Engineer: The target is a predicted transcriptional regulator from Legionella, possibly just one domain of it: MITNESKEALAYLESLIGKKPTLGDHLLAIRQGEEMTQAAFAKQLGVSRHYLCDIEHNRRYVSPKAAAEFADKLGYSSKQFVRLCLQDMLNREGLDLLVDIQSAA

The starting minibinder is: NEREEELKKFQEAINKAAEIIKKEEEEAKKSKNPKEDMKELKEFAHRVLNIAKPKLEKYEDLQ

Predicted complex (target, then binder):
């Protein structure tokens, strides 16, 4: 269970840096936290090392379908990876909008 | 259990990092080079956020 204190800490950090983390930022952080090479992480995701490198450096879009597949292979929330993917698209267009995703009924 | 204890320790670390960064922000604004000091602080805050956010969101969505 995530405390309100931690939610406030995350909000403060986002406000201070003035930008939201991308899906590539998340993948890089996960890989480094697991102490994996790009080659090994790319193999787990089913992509080439070059493709992963592009994603981590925010040079390549990830489709919502690919983002969901990455989350499944890593044991992370598909909903949150898809949200980040869509948020990245809006951010690149310069739109100041927040994406929130709900499961369909 | 070990998963809940690990999450608690991780949240405490994030909260402490945010408090440290808040103090450093106030010091940076008063410094002789506030723009440079704020740049370094924002880079550190960005790394902390990138580590923290995916882990916390994973627990929130999977619980």
């Amino acid at each position: 269970m995530i405390t309100n204190e931690s939610k406030e800490a995350l909000a403060y950090l986002e406000s201070l840096i003035g930008k939201k983390p991308t899906l590539g930022d998340h993948l890089l952080a996960i890989r480094q936290g697991e102490e994996m090479t790009q080659a090994a992480f790319a193999k787990q995701l089913g992509v080439s090392r070059h493709y992963l490198c592009d994603i981590e450096h925010n040079r390549r879009y990830v489709s919502p379908k690919a983002a969901a597949e990455f989350a499944d292979k890593l044991g992370y929330s598909s909903k949150q990876f898809v949200r980040l993917c869509l948020q990245d698209m809006l951010n690149r267009e310069g739109l100041d909008l927040l994406v929130d995703i709900q499961s369909a009924a | 259990n070990e998963r809940e204890e690990e999450l608690k320790k991780f949240q405490e670390a994030i909260n402490k990092a945010a408090e440290i960064i808040k103090k450093e922000e106030e010091e940076a604004k008063k410094s002789k080079n506030p723009k440079e000091d704020m740049k370094e602080l924002k880079e550190f805050a960005h790394r902390v956020l990138n580590i923290a956010k995916p882990k916390l969101e994973k627990y929130e969505d999977l619980q």

Analyst: All structures and binding outcomes here are computed predictions rather than measurements.

Engineer: In the model, do L7F, A18I and K22A in the binder's first helix tighten or loosen the complex?

Analyst: They loosen it, so the starting design remains the parent. All three add hydrophobic character, but neither design settles into a reliable position on the target, so contacts cannot explain the drop.

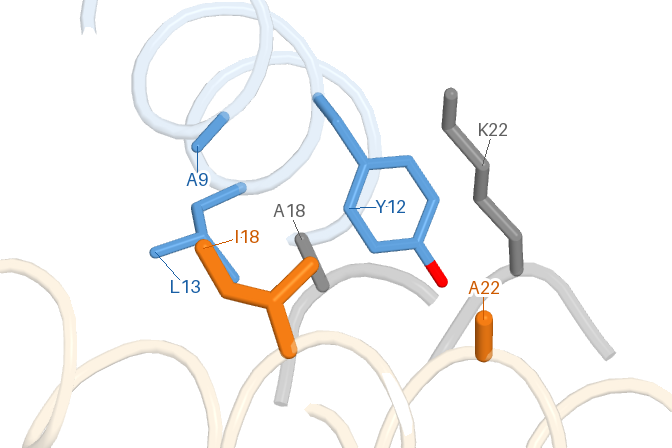
A18I and K22A near target A9, Y12 and L13, with old side chains gray, new ones orange and target residues blue. Each close-up shows one of several predicted models, with close polar atoms joined by dashes; the text follows the consensus of the predictions, so the two can differ.

Engineer: Which way does predicted affinity move with I51L and P54A, in the second helix?

Analyst: It stays about level, and the parent is kept. Alanine generally suits a helix better than proline, but the placement remains uncertain.

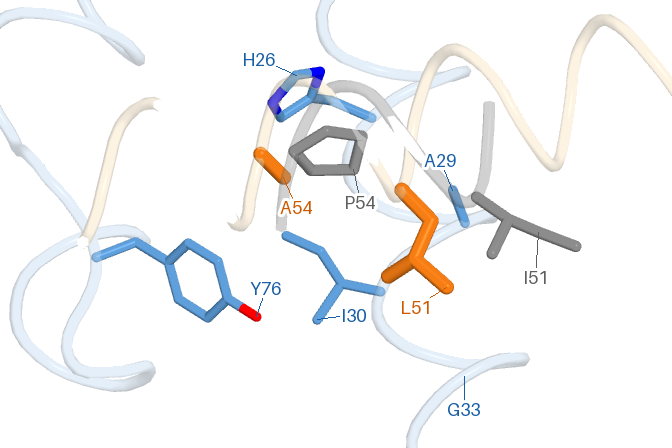
P54A and I51L with target H26, A29, I30 and Y76.

Engineer: How do I21E and K22N alter modelled recognition of the target?

Analyst: It worsens, and both are dropped. The first helix trades a hydrophobic residue for an acid and loses a positive charge, but there is still no dependable interface to interpret.

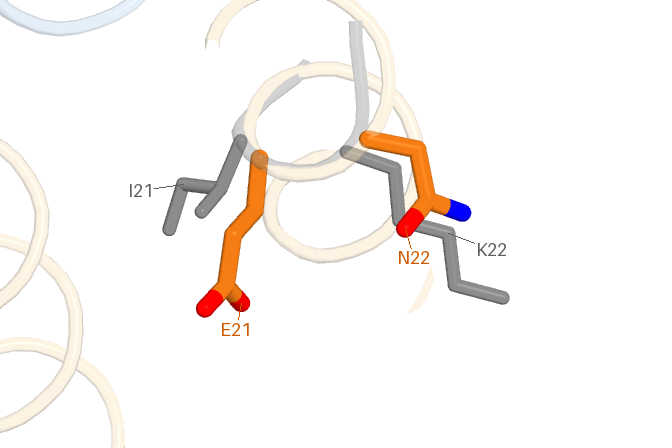
I21E and K22N, with the old binder laid onto the new pose and no target residue close enough to draw.

Engineer: Is the design with H46M, L49Y and N50V predicted to bind less well than the parent?

Analyst: No, better, and it becomes the parent. The second helix now docks in a defined way. M46 lies against target I17, K19, P21 and D25; Y49 covers target L10, L13, E14, I17 and P21; and V50 meets target P21, H26 and A29. Together they probably supply a hydrophobic face for this largely nonpolar patch, though their individual shares are unknown.

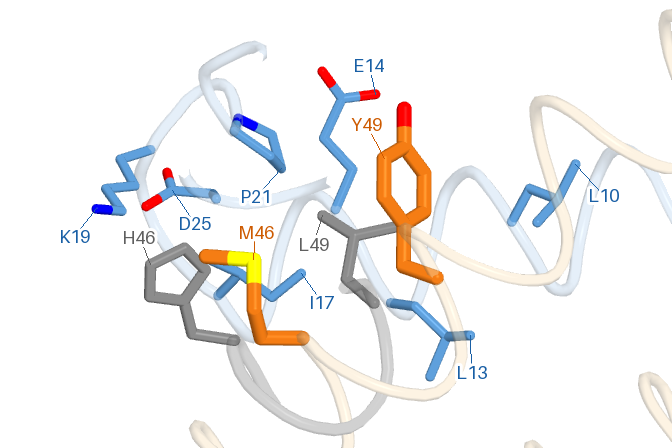
L49Y and H46M with target L10, L13, E14, I17, K19, P21 and D25.

Engineer: Do Q11E, A45L and L56F tighten or loosen the modelled complex?

Analyst: They loosen it greatly and are discarded. In the parent, Q11 hydrogen-bonds to target T3 and S6 and to the backbone of M1 and T3. A45 grazes target L13, L16 and I17, and L56 rests on target I2. The new design has no reliable placement. Glutamate lacks glutamine's hydrogen-bond donor, and the larger side chains may crowd the interface.

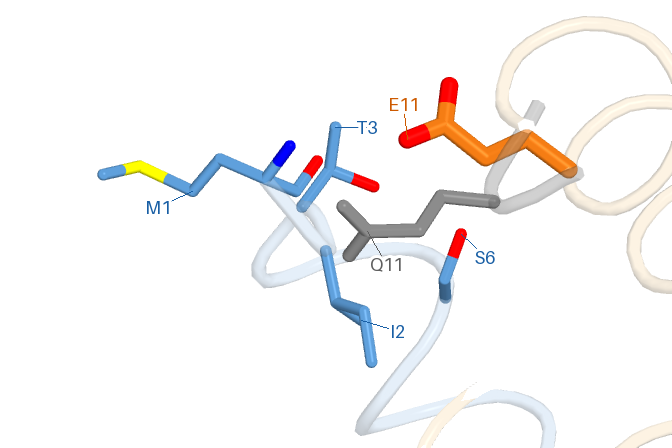
Q11E with target M1, I2, T3 and S6.

Engineer: Where does computed affinity go with Q11Y and M46E?

Analyst: Downward, so the parent stays. The docking becomes uncertain. Tyrosine may be unable to reproduce Q11's hydrogen bonds at the target's N-terminus, while glutamate puts a negative charge where M46 lay against target I17, P21 and the acidic D25. Either could be responsible.

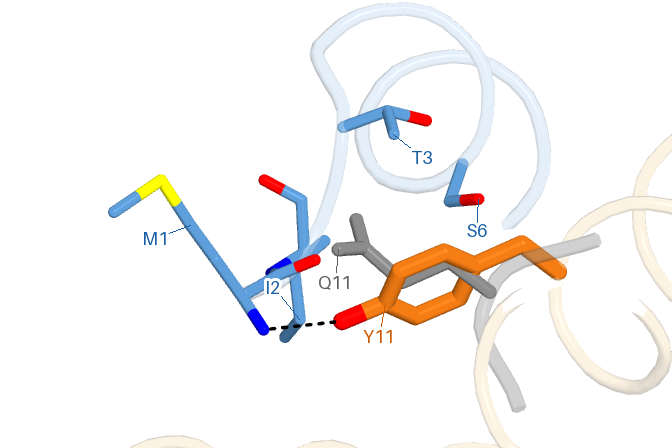
Q11Y with target M1, I2, T3 and S6.

Engineer: What do I14E and V50N do to predicted recognition?

Analyst: It worsens, and neither is kept. I14 only brushes target A9 in the parent, whereas V50 sits against target P21, H26 and A29. With both made polar, the model no longer places the binder firmly, plausibly because hydrophobic surface is lost.

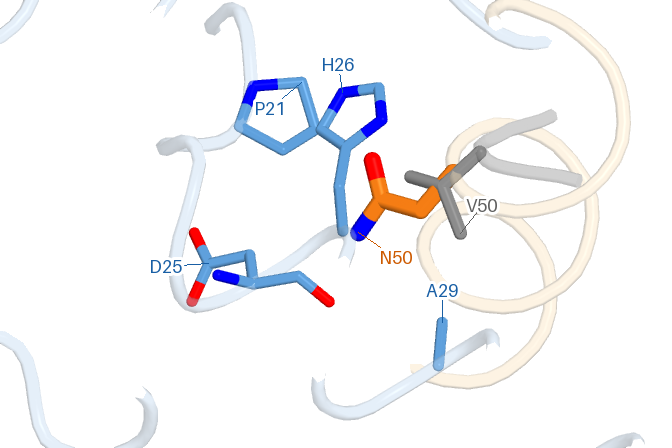
V50N with target P21, D25, H26 and A29.

Engineer: With E25P and K55R, is binding expected to be weaker than the parent's?

Analyst: Yes, so the parent stands. E25 hydrogen-bonds to target Y12 and leans on target L16, while K55 just reaches target Y76. After the mutations, the binding mode is unresolved. Proline cannot make that hydrogen bond and may distort the first helix, though it is not tested alone.

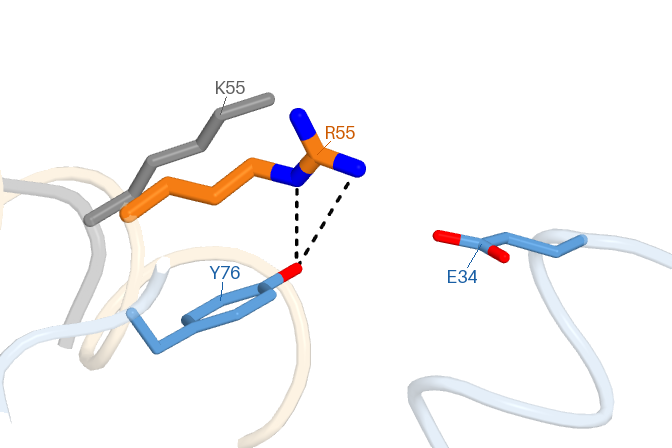
K55R with target E34 and Y76.

Engineer: In the model, do M38Y and I51L tighten or loosen the complex?

Analyst: Neither, and they are not carried forward. Y38 sits more fully against target L16 than methionine does. L51 engages target I30, where isoleucine only skims target A29 and Y76. A like-charge approach between binder E19 and target E5 also disappears. These apparent gains bring no clear predicted benefit.

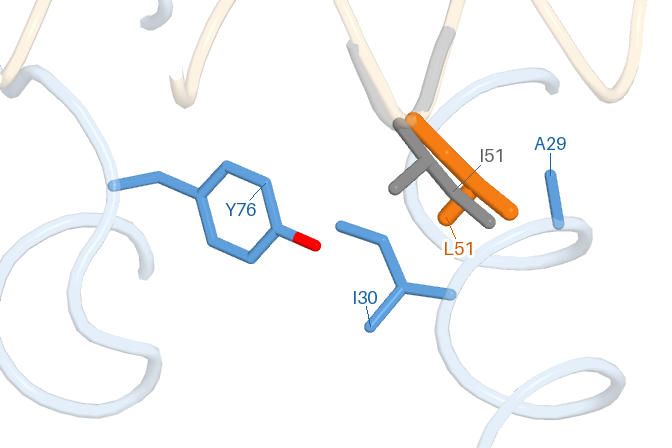
I51L with target A29, I30 and Y76.

Engineer: Which direction does predicted affinity take with P54V?

Analyst: Sharply upward, making this the new parent. Both proline and valine contact target Y76, but the surroundings shift. Binder I51 now meets target I30, R47 reaches target Q32, and N15 hydrogen-bonds to the backbone of target S6, while V50 leaves target P21. Valine restores a backbone NH and offers a compact hydrophobic side chain, which may seat the helix better. The earlier P54A design showed no gain, but it lacked a defined interface.

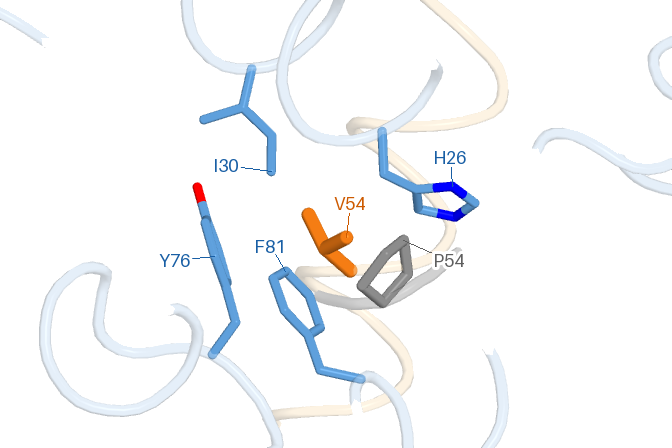
P54V with target H26, I30, Y76 and F81.

Engineer: How does modelled recognition respond to K42R, Y49N and L56I?

Analyst: It worsens, so the parent is retained. R42 stays on target L16 and adds a hydrogen bond to its backbone, and I56 stays on target I2. N49 keeps target L13 and I17 and hydrogen-bonds to the backbone of L10, but loses the ring's reach to E14 and P21. Binder K53 gains a salt bridge with target E14. The new polar contacts probably cannot replace the aromatic coverage, though the mutations are not separated.

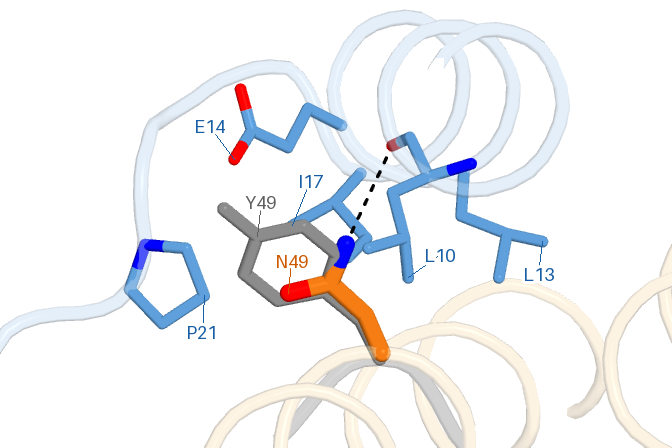
Y49N with target L10, L13, E14, I17 and P21.

Engineer: Is the A18M design predicted to bind less well than the parent?

Analyst: Yes, and it is set aside. Alanine contacts only target A9, while methionine extends to Y12 and L13 too. However, binder Q11 loses its hydrogen bonds to target T3 and its contact with I2. The extra bulk seems to displace the first helix, a cost that a new hydrogen bond from binder K53 to target H26 does not cover.

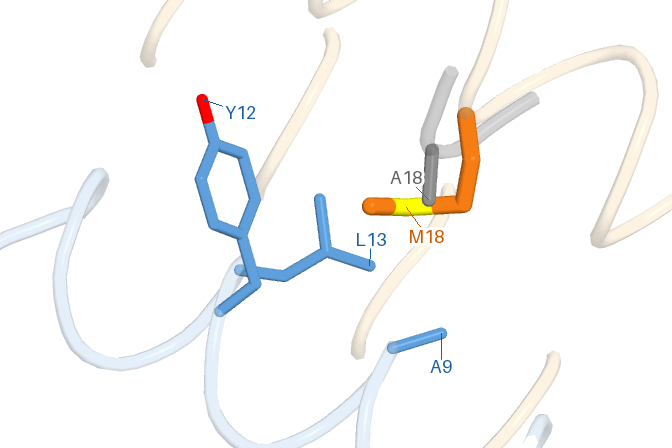
A18M with target A9, Y12 and L13.

Engineer: Does N15K tighten or loosen the computed complex?

Analyst: Neither, so the parent keeps N15. Asparagine hydrogen-bonds to target E5 and S6, whereas lysine makes only glancing contact with E5. Those bonds appear dispensable, or perhaps the positive charge near E5 offsets their loss.

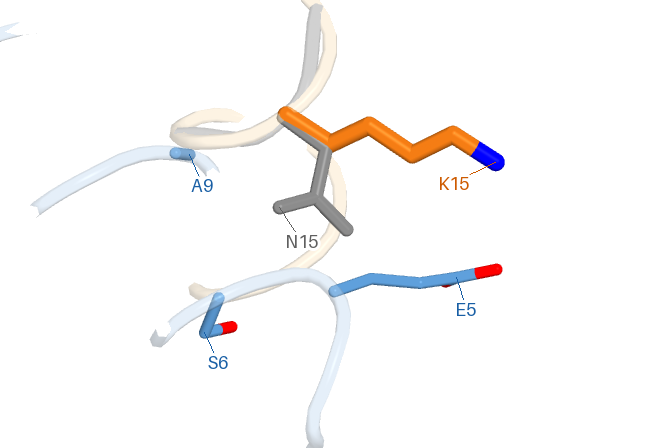
N15K with target E5, S6 and A9.

Engineer: Which way do Y49F and D61E move the expected affinity?

Analyst: Upward, and both pass into the parent. F49 covers the same target residues as tyrosine, suggesting that the hydroxyl is unnecessary. E61 keeps aspartate's hydrogen bond to target S77 and lies closer against that residue, but gives up the salt bridge with target K79. Binder N15 also loses its bond to the backbone of target S6. The contacts do not reveal which mutation brings the gain.

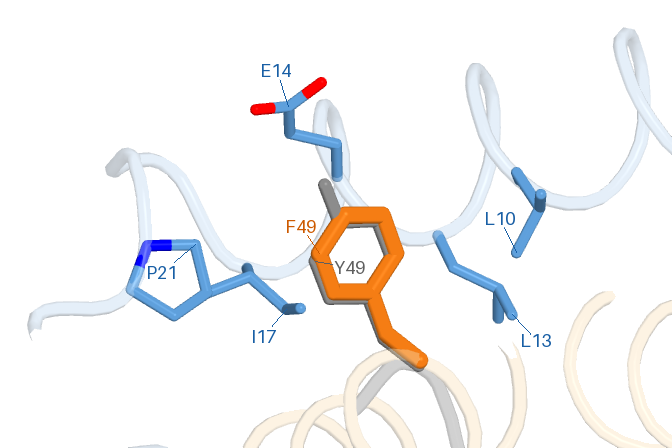
Y49F with target L10, L13, E14, I17 and P21.

Engineer: How do L41M, E57L and E61K alter recognition in the model?

Analyst: It worsens greatly, and none is kept. M41 still contacts target L16. L57 stays on target Q80 and adds Y76, but cannot form glutamate's salt bridge with R83. K61 leaves target S77 to hydrogen-bond with the backbone of G75 and Y76. Binder R47 also loses target A29 and Q32. Replacing two acids near target K79 and R83 probably spoils the charge match.

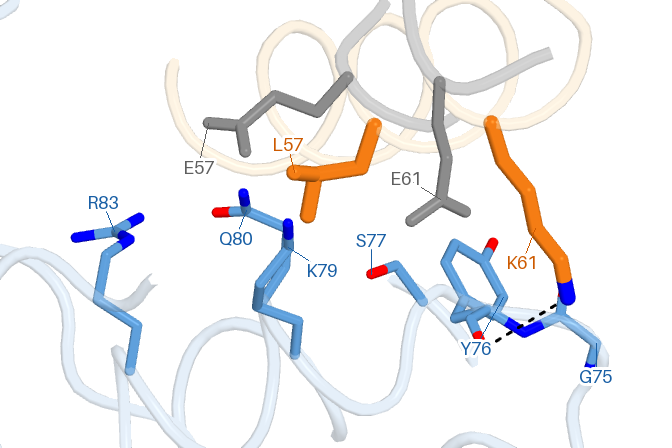
E61K and E57L with target G75, Y76, S77, K79, Q80 and R83.

Engineer: With K42E, V54M and K58H, is predicted binding weaker than the parent's?

Analyst: Yes, far weaker, so the parent stays. E42 remains on target L16, and M54 reaches beyond target Y76 to H26 and I30. But H58 loses lysine's hold on target G75 and Y76, binder E57 loses target Q80 and R83, and binder L41 leaves target L16. A longer residue at 54 or a shorter one at 58 may unseat this end of the helix.

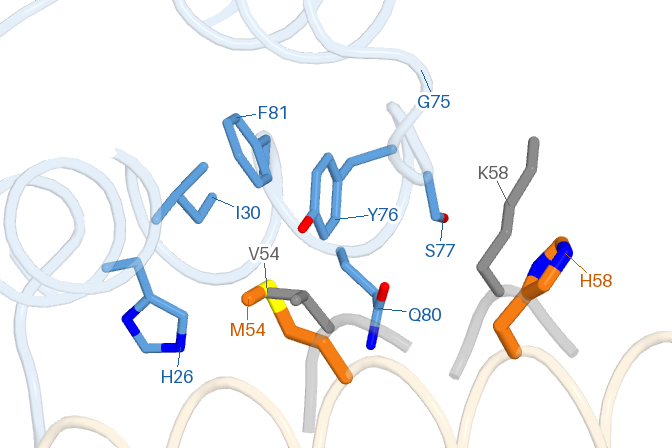
V54M and K58H with target H26, I30, G75, Y76, S77, Q80 and F81.

Engineer: Does V54N tighten or loosen the modelled complex?

Analyst: It loosens it, and valine stays. Asparagine retains the contact with target Y76 and adds a hydrogen bond to target H26, and binder V50 gains target I30. However, the salt bridge from binder E57 to target R83 is lost. A polar amide probably fits this largely hydrophobic site less well, even with a bonding partner.

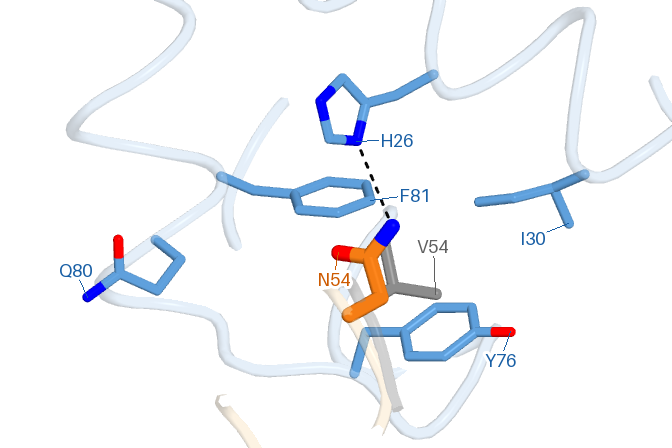
V54N with target H26, I30, Y76, Q80 and F81.

Engineer: Which design comes out best overall?

Analyst: The one carrying H46M, L49F, N50V, P54V and D61E, which has a confidently modelled interface and is predicted to bind far better than the start: NEREEELKKFQEAINKAAEIIKKEEEEAKKSKNPKEDMKELKEFAMRVFVIAKVKLEKYEELQ

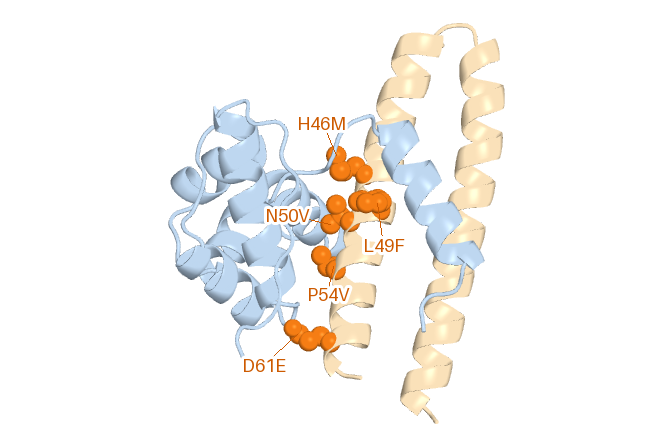
The whole final complex, with the target pale blue, the binder pale orange and side chains that differ from the start as orange spheres.

Engineer: What does this target want from a binder?

Analyst: The predictions favor a hydrophobic face on the second helix: methionine at 46 against target I17 and P21, an aromatic ring at 49 over target L10, L13 and I17, and valine at 50 by target H26 and A29. At 54, beside target Y76, they favor compact, nonpolar valine, the clearest gain from a single mutation.

Around that core, they favor glutamine at 11 for the target's N-terminus, small alanine at 18, and E25 beside target Y12. At the binder's C-terminal end, they favor E57 facing target R83, K58 along target Y76, and E61 at target S77. Much of this rests on combined mutations, so individual roles are inferred. Position 15 tolerates lysine, and 38 and 51 tolerate the hydrophobic swaps tried.

The predictions argue against proline at 54, polar residues in the hydrophobic face, extra bulk at 18, and removing the acids near target K79 and R83. In these models, a new contact often fails to pay when it disturbs existing ones.